# Designing an antibody Fv against the copper chaperone CopZ

Our target is CopZ from Actinomycetes: MSDTTRTMLRAEGFTCPSCVSKIEKRVGRMPGVSDVTVHFNTSRIEVDHDPDVTDVESIIGEVAKAGYTAKASAF

Our starting antibody Fv: VH: EVQLVQSGAEVKKPGDSLKISCKGSGYDDEHVVIGWVRQKPGKGLEWMGIIVLINLKTRYSPSSLGQVSISVDKSISTAYLQWSSLKASDTAMYYCARYETFETDSGHIIVMDYWGQGTLVTVSS VL: QSVLTQPPSVSAAPGQKVTISCSGSNSLIEKYPVSWYQQLPETAPKLLIYEDSKRPSGIPDRFSGSKSGTSATLGITGLQTGDEADYYCGTSDLRTLYQVFGTGTKVTVL

The two are predicted to dock like this:
């Protein structure tokens, strides 16, 4: 696997563990996304993707459809 | 069921412009990717490029970059392939296809699962 | 330049088995799931095999796919006159969405 863009998002606190699975499924099926990891306890979402296929704004929109507001984070 | 219906055959001259269409369903689904494939007479399948519906970004094969434009009109569920100036070497069958993502035990895969019937473009003097 | 190479043609009598090879650089066949497409005369390609060996609904089990190292193989058993077509292997990169097609193989039923 070649090097890819890894985007970190910060969400507004997760309310239940099942939300992890919902976000991972929704974001994981987006074109150009190769990996998604949701960190429940730190409210962070880590995404490996090609931004020329699916950009950060599109990922944030998909997380919002799962019920959570997220913003890009440096860390 | 997904169906892709393409516009009819075209007979053109070198230098003509042309826009062919691919009408489908589900273009309001933001995860849709539409690709175009060329098949010159007696030759194999050649991938030309794609459009990603979530952000309208395009990606082209090296041979197609700068030669054609891929676009979509979501309001009428129609993707397009467009030339500003046709060449005789553009004579080919053109297929649109929809990518599908399949969930697997190890993650996801993507494949061109649904194909239009093709549009024959003939460019001759 | 990424290339998937297939034999130009194979043939056999009805009821027999044919196999079609697909080979490329180690990065294509080894890294990416392999698909196979059937193109009957004057028709669009149809997905026949995905993820190396899986069949979409409606594809009979006499069509089989396999992968070993840098080579993939499509097998057709119980060959029928309706199987006379061109067959293409292909790889799709999930991230970039680049598609590579094989050079194509004409199957002739004798």
């Amino acid at each position: 696997m070649s090097d890819t863009t890894r985007t970190m998002l910060r969400a507004e606190g997760f309310t239940c563990p099942s939300c992890v699975s919902k976000i991972e499924k929704r974001v994981g099926r987006m074109p150009g996304v190769s990996d998604v990891t949701v960190h429940f306890n730190t409210s962070r979402i880590e995404v490996d993707h090609d931004p020329d296929v699916t950009d950060v704004e599109s990922i944030i929109g998909e997380v919002a459809k799962a019920g959570y507001t997220a913003k890009a984070s440096a860390f | 069921e997904v169906q892709l219906v393409q516009s009819g055959a075209e007979v053109k001259k070198p230098g003509d412009s042309l826009k062919i269409s691919c009408k489908g369903s589900g273009y309001d689904d933001e995860h849709v990717v539409i690709g175009w494939v060329r098949q010159k007479p007696g030759k194999g399948l050649e991938w030309m490029g794609i459009i990603v519906l979530i952000n309208l970004k395009t990606r082209y094969s090296p041979s197609s970059l700068g030669q054609v434009s891929i676009s979509v009109d979501k309001s009428i569920s129609t993707a397009y392939l467009q030339w500003s100036s046709l060449k005789a070497s553009d004579t080919a069958m053109y297929y649109c296809a929809r990518y599908e993502t399949f969930e697997t035990d190890s993650g996801h895969i993507i494949v061109m699962d649904y194909w239009g019937q093709g549009t024959l473009v003939t460019v001759s003097s | 330049q990424s290339v998937l190479t297939q034999p130009p043609s194979v043939s056999a009598a009805p009821g027999q088995k044919v196999t079609i090879s697909c080979s490329g650089s180690n990065s294509l066949i080894e890294k990416y799931p392999v698909s196979w497409y059937q193109q009957l005369p004057e028709t669009a390609p149809k997905l026949l095999i995905y993820e190396d060996s899986k069949r979409p609904s409606g594809i009979p089990d006499r069509f089989s796919g396999s992968k070993s190292g840098t080579s993939a193989t499509l097998g057709i058993t119980g060959l029928q006159t309706g199987d006379e077509a061109d067959y293409y292997c292909g790889t799709s990169d999930l991230r970039t969405l680049y598609q590579v097609f094989g050079t194509g193989t004409k199957v002739t039923v004798l």

The site we will consider centres on a target loop running from Met30 to Val33. Around it lie helical residues such as Lys25, Arg29, Ser58, Glu62 and Lys65, an acidic loop from Asp50 to Asp55, and the N-terminus.

Every structure and outcome here is a model's prediction rather than an experimental result. Binder residues are marked HC (heavy chain) or LC (light chain), unmarked residues are the target's, and numbering is sequential along each chain. Each round makes its swaps on the parent, the best design so far.

1. We begin with HC K57R, in CDR-H2. The starting design has no reliable placement on CopZ, so the lysine's partners are unknown. Does this version bind better than the parent? No, predicted binding declines. The complex remains uncertain, so contacts cannot tell us why one positive side chain does worse than another.

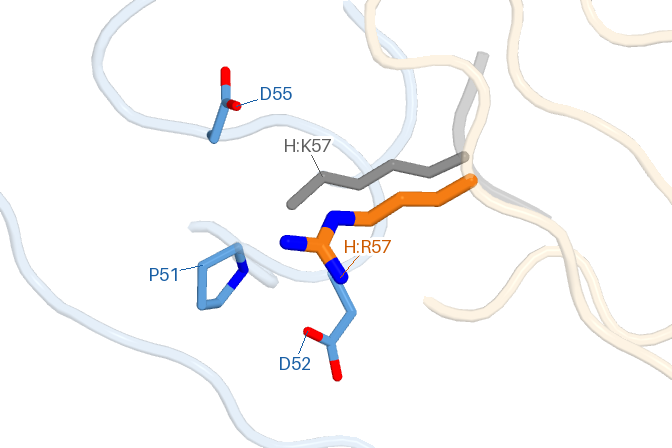
HC K57R with Pro51, Asp52 and Asp55, showing the old side chain in gray, the new one in orange and target residues in blue. The close-ups each come from a single predicted structure, whose polar contacts are dashed; a bond that most other predictions lack is treated as absent in the text.

2. Now take HC K57G/T101D, which removes that lysine's side chain and puts an acid in CDR-H3. Neither old residue has known contacts. Does the pair leave binding intact? No, it is predicted to impair it. The binder still has no settled position, and we cannot divide the blame between the swaps.

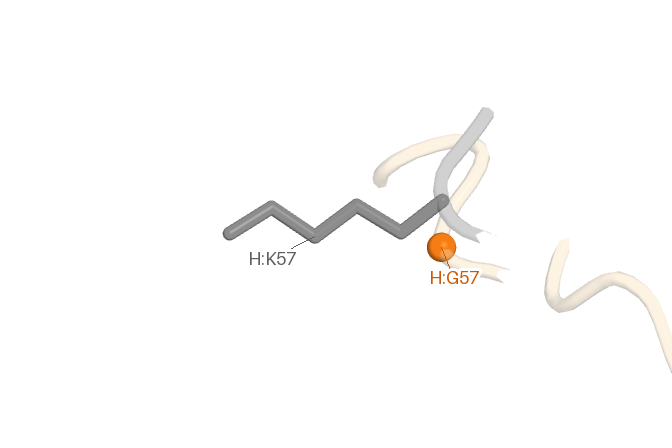
HC K57G, with the old binder laid onto the new pose and no target residue near enough to draw.

3. LC R95K replaces a CDR-L3 arginine, whose partners are also uncertain, with lysine. Good or bad for binding? Bad, the model says. The charge stays while the flat guanidinium group goes, but without a trustworthy complex the cause remains open.

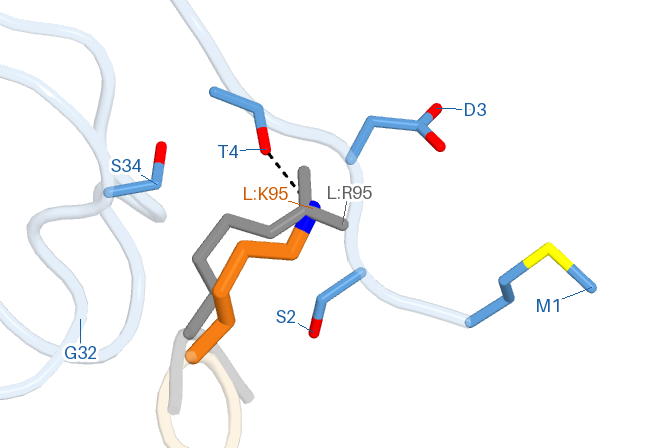
LC R95K with Met1 through Thr4, Gly32 and Ser34.

4. HC K57L trades the CDR-H2 lysine, still without assigned contacts, for a hydrophobic side chain. Is this an improvement on the parent? No, computed binding falls, and the placement stays unresolved. Lysine fares better here than either arginine or leucine, for reasons we cannot see.

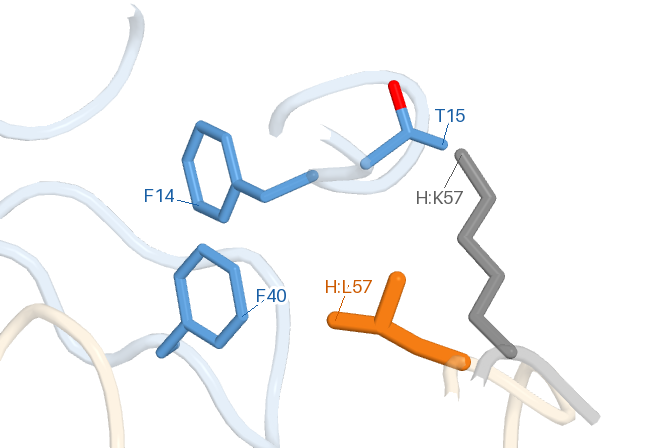
HC K57L with Phe14, Thr15 and Phe40, the old binder laid onto the new pose.

5. LC L94V shortens a CDR-L3 leucine with no established partners. Does binding survive? Yes, it is essentially untouched in the prediction. The model still cannot place the binder, and a smaller hydrophobic residue seems to offer nothing. The starting design remains the parent.

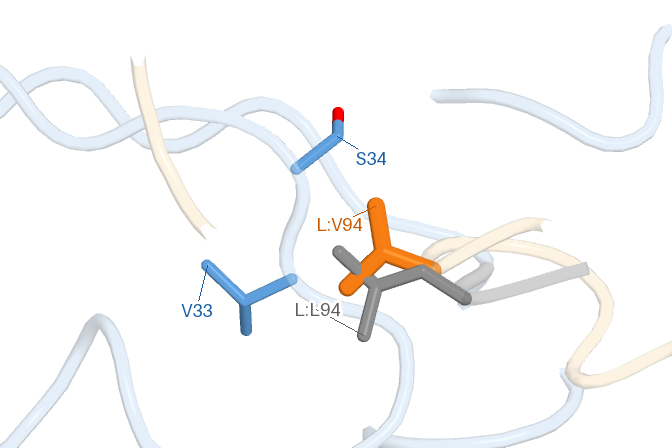
LC L94V with Val33 and Ser34.

6. HC I54L/H108W changes an isoleucine in CDR-H2 and a histidine in CDR-H3, neither with dependable contacts. Is that good or bad for binding? Good: predicted binding improves, and both swaps enter the parent. We now have a credible complex, with HC Leu54 against Ser58 and HC Trp108 lying across Lys25, Gly28 and Arg29. A glycine leaves a hollow on a helix, which a broad indole ring may cover while resting on the hydrocarbon stems of lysine and arginine. Since the swaps arrive together, however, neither can claim the gain alone.

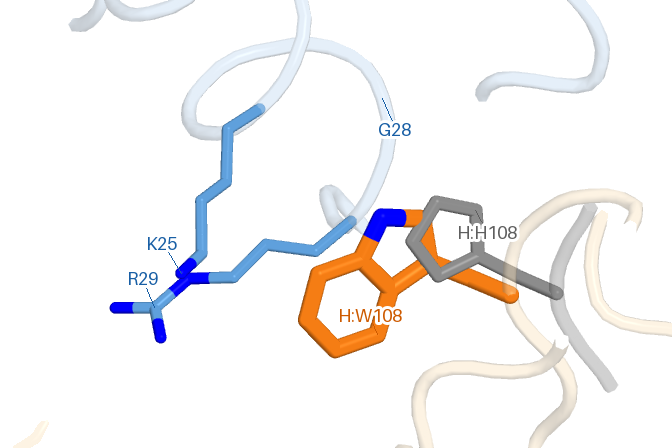
HC H108W with Lys25, Gly28 and Arg29.

7. LC L97M alters a CDR-L3 leucine that rests against Pro31 and Val53. Compared with the parent, has binding improved? Yes, the model says it has, and we carry the swap forward. Methionine keeps the same partners, while HC Val52 gains contact with Pro31 and LC Tyr98 leaves Met1. The flexible, unbranched side chain may let the binder settle more comfortably around the proline.

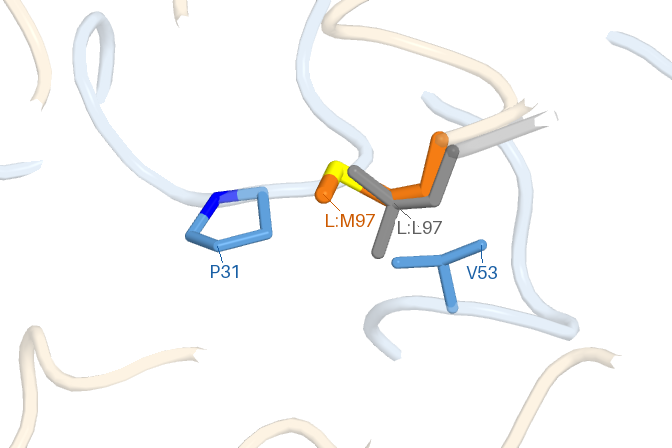
LC L97M with Pro31 and Val53.

8. In CDR-H1, HC His31 leans on Arg29. Does HC H31D leave binding intact? No, predicted binding suffers badly, and the binder loses its defined position. An acid beside an arginine sounds attractive, but the histidine ring probably supplies a packing surface that a short carboxylate cannot.

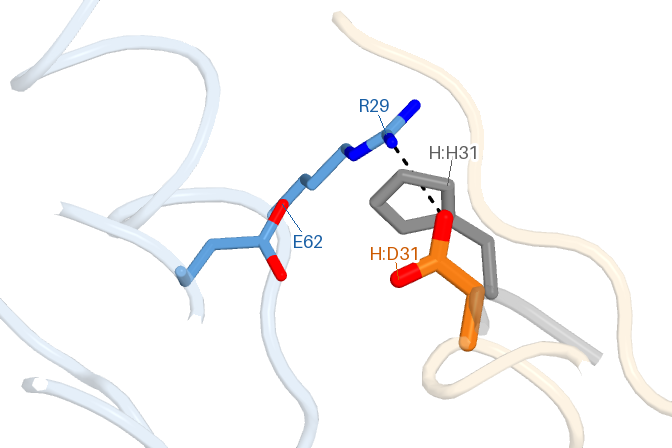
HC H31D with Arg29 and Glu62.

9. LC T96S removes a methyl group from a CDR-L3 threonine that only grazes Ser2, Asp50 and Val53. Good or bad? Very bad, by the prediction. Serine still brushes Ser2 and Val53, though no longer Asp50. So small a change in contacts hardly explains the drop; perhaps threonine's branched shape helps hold the loop in place.

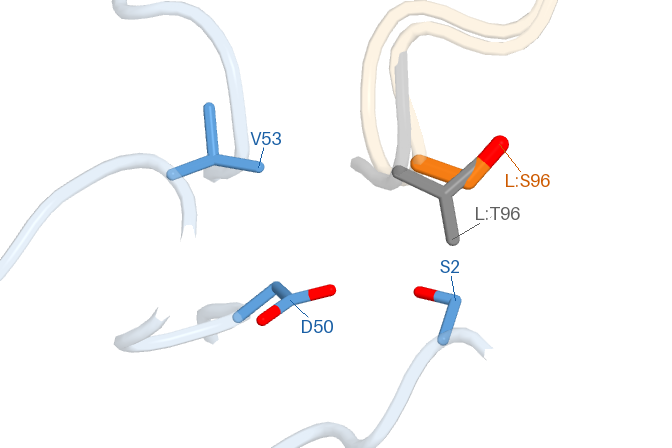
LC T96S with Ser2, Asp50 and Val53.

10. LC T96F puts a large aromatic ring where that threonine skims Ser2, Asp50 and Val53. Does this version outdo the parent? No, computed binding declines steeply, and no reliable complex emerges. The ring may be too bulky, and since serine also does poorly, the position seems to need a particular shape.

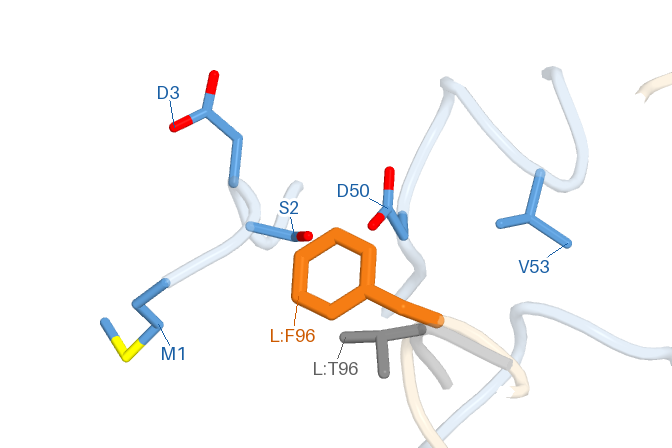
LC T96F laid onto the parent's pose, with Met1, Ser2, Asp3, Asp50 and Val53.

11. HC Asn55, in CDR-H2, hydrogen-bonds to Ser58 and the backbone of Val53. Does binding withstand HC N55R? No, it is severely impaired in the model, which can no longer place the binder with confidence. Arginine probably overshoots the close polar partners that a compact amide can reach.

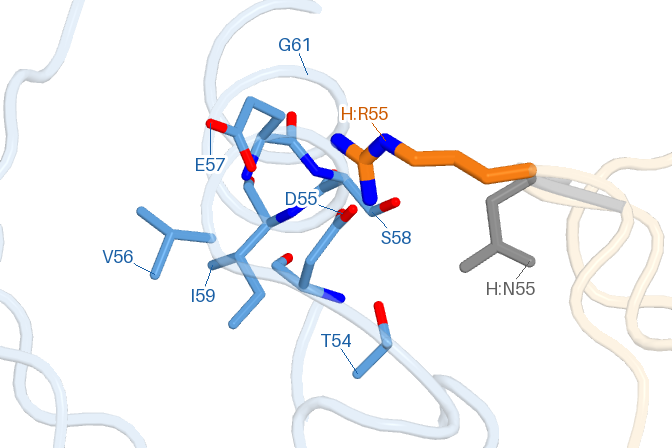
HC N55R laid onto the parent's pose, with Thr54 through Ile59 and Gly61.

12. HC T101D returns, this time alone, in a parent where the threonine hydrogen-bonds to Arg29. Good or bad for binding? Bad, by a wide predicted margin. You might expect a salt bridge, but the whole arrangement becomes uncertain. Perhaps aspartate gives up its surrounding water without reaching a geometry that repays the cost.

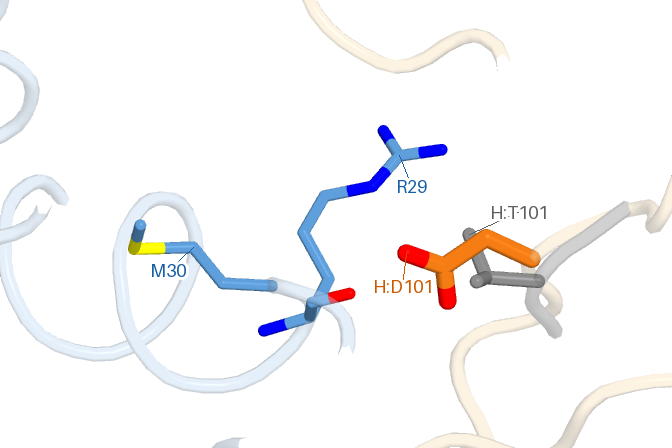
HC T101D laid onto the parent's pose, with Arg29 and Met30.

13. HC Glu30, in CDR-H1, forms a salt bridge with Lys65 but also sits near the like charge of Glu62. Does reversing its charge with HC E30R improve on the parent? No, modelled binding falls sharply, and the placement becomes unreliable. The attraction to Lys65 likely outweighs the repulsion from Glu62, and arginine would face that lysine with a positive charge.

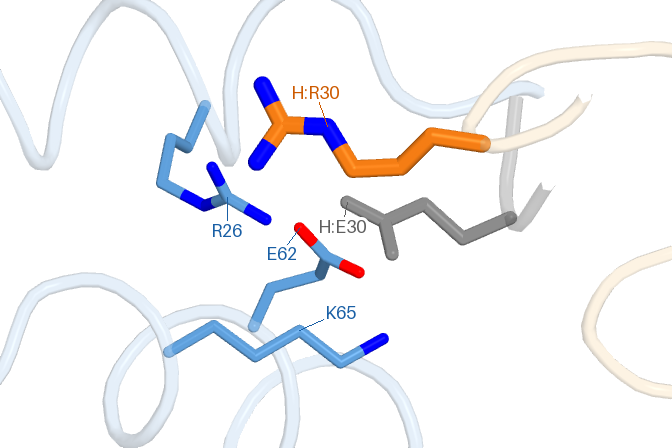
HC E30R laid onto the parent's pose, with Arg26, Glu62 and Lys65.

14. HC V33I adds a carbon to a CDR-H1 valine that sits against Pro31. Is binding preserved? No, the prediction is far worse, with no dependable complex to inspect. The fit around the proline may be too snug to admit any extra bulk.

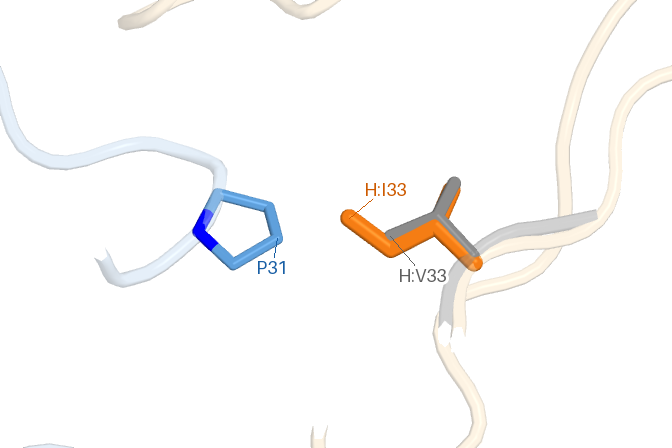
HC V33I laid onto the parent's pose, with Pro31.

15. LC T96N offers a polar amide where threonine makes its glancing contacts with Ser2, Asp50 and Val53. Does that help or hurt? It hurts predicted binding greatly and leaves the binder's position in doubt. Smaller, aromatic and amide replacements have now all lost heavily. None branches at the beta carbon as threonine does, which is consistent with a role in shaping the loop.

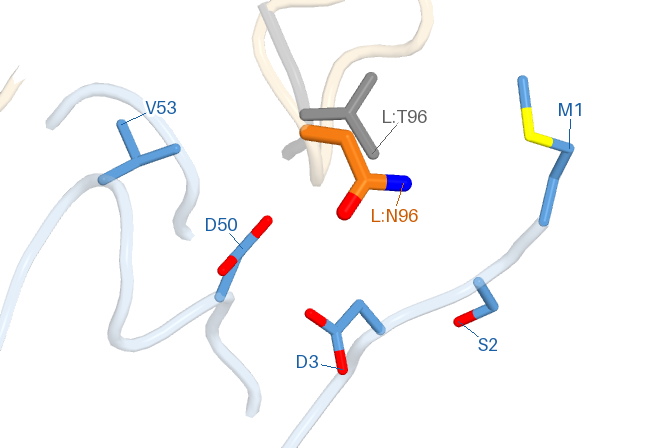
LC T96N with Met1, Ser2, Asp3, Asp50 and Val53.

16. LC Leu94 meets the target through a hydrogen bond between its own backbone and that of Gly32. Does LC L94K bind better than the parent? Yes, predicted binding improves greatly, and the swap is kept. Lysine retains the backbone bond, lies against Arg29 and adds hydrogen bonds to the backbones of Gly28, Met30 and Val33. Elsewhere, LC Arg95 gains contact with His49 and Asp50, while HC Thr101 loses its bond to Arg29. The end of a helix exposes carbonyl oxygens, and lysine's ammonium group probably caps them, as neither leucine nor valine could.

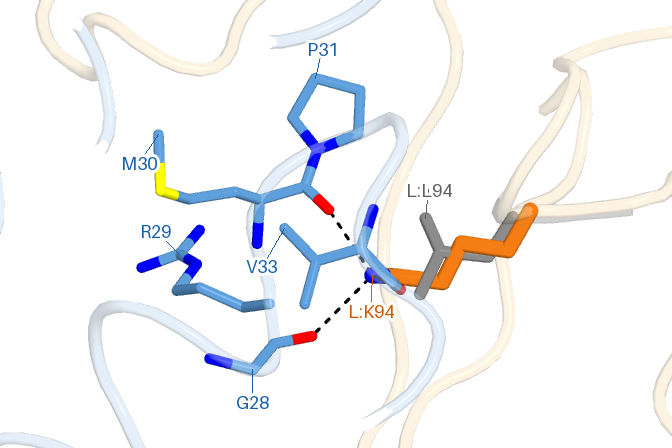
LC L94K with Gly28, Arg29, Met30, Pro31 and Val33.

The best design overall carries HC I54L/H108W and LC L94K/L97M. It has a confidently modelled interface and is predicted to bind far better than the start.

Its sequence: VH: EVQLVQSGAEVKKPGDSLKISCKGSGYDDEHVVIGWVRQKPGKGLEWMGIIVLLNLKTRYSPSSLGQVSISVDKSISTAYLQWSSLKASDTAMYYCARYETFETDSGWIIVMDYWGQGTLVTVSS VL: QSVLTQPPSVSAAPGQKVTISCSGSNSLIEKYPVSWYQQLPETAPKLLIYEDSKRPSGIPDRFSGSKSGTSATLGITGLQTGDEADYYCGTSDKRTMYQVFGTGTKVTVL

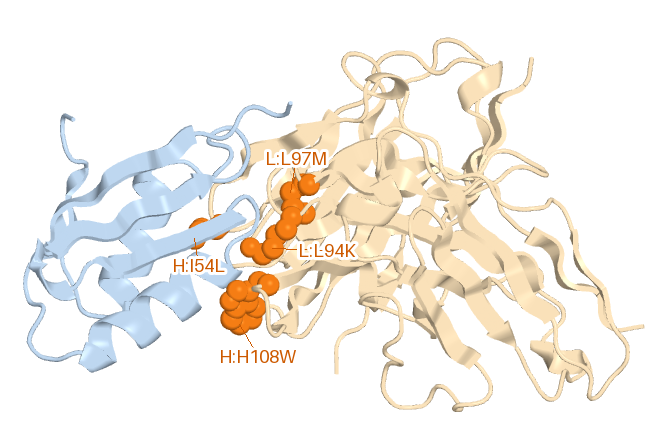
The whole final complex, with CopZ in pale blue, the binder in pale orange and the side chains that differ from the start as orange spheres.

So what does CopZ want from a binder? The predictions favor a long, positive hydrogen-bond donor, LC Lys94, facing the exposed backbone from Gly28 to Val33. They favor closely fitted packing around Pro31, supplied by HC His31, HC Val33, HC Val52 and the flexible LC Met97. HC Trp108 covers the adjoining helix with an aromatic ring, though its benefit is seen only together with HC Leu54.

Around that core, the modelled interface matches polarity and charge. The short amide of HC Asn55 bonds to Val53 and Ser58. HC Lys57, HC Arg59 and LC Arg95 meet the acidic loop, while HC Asp29 pairs with Arg29 and HC Glu30 with Lys65.

The predictions argue against extra bulk at HC Val33 or HC Asn55, against reversing the charge of HC Glu30, and against putting acids at HC His31 or HC Thr101 merely because Arg29 is near. They also favor keeping LC Thr96, a reminder that a residue with only faint contacts can still be hard to replace.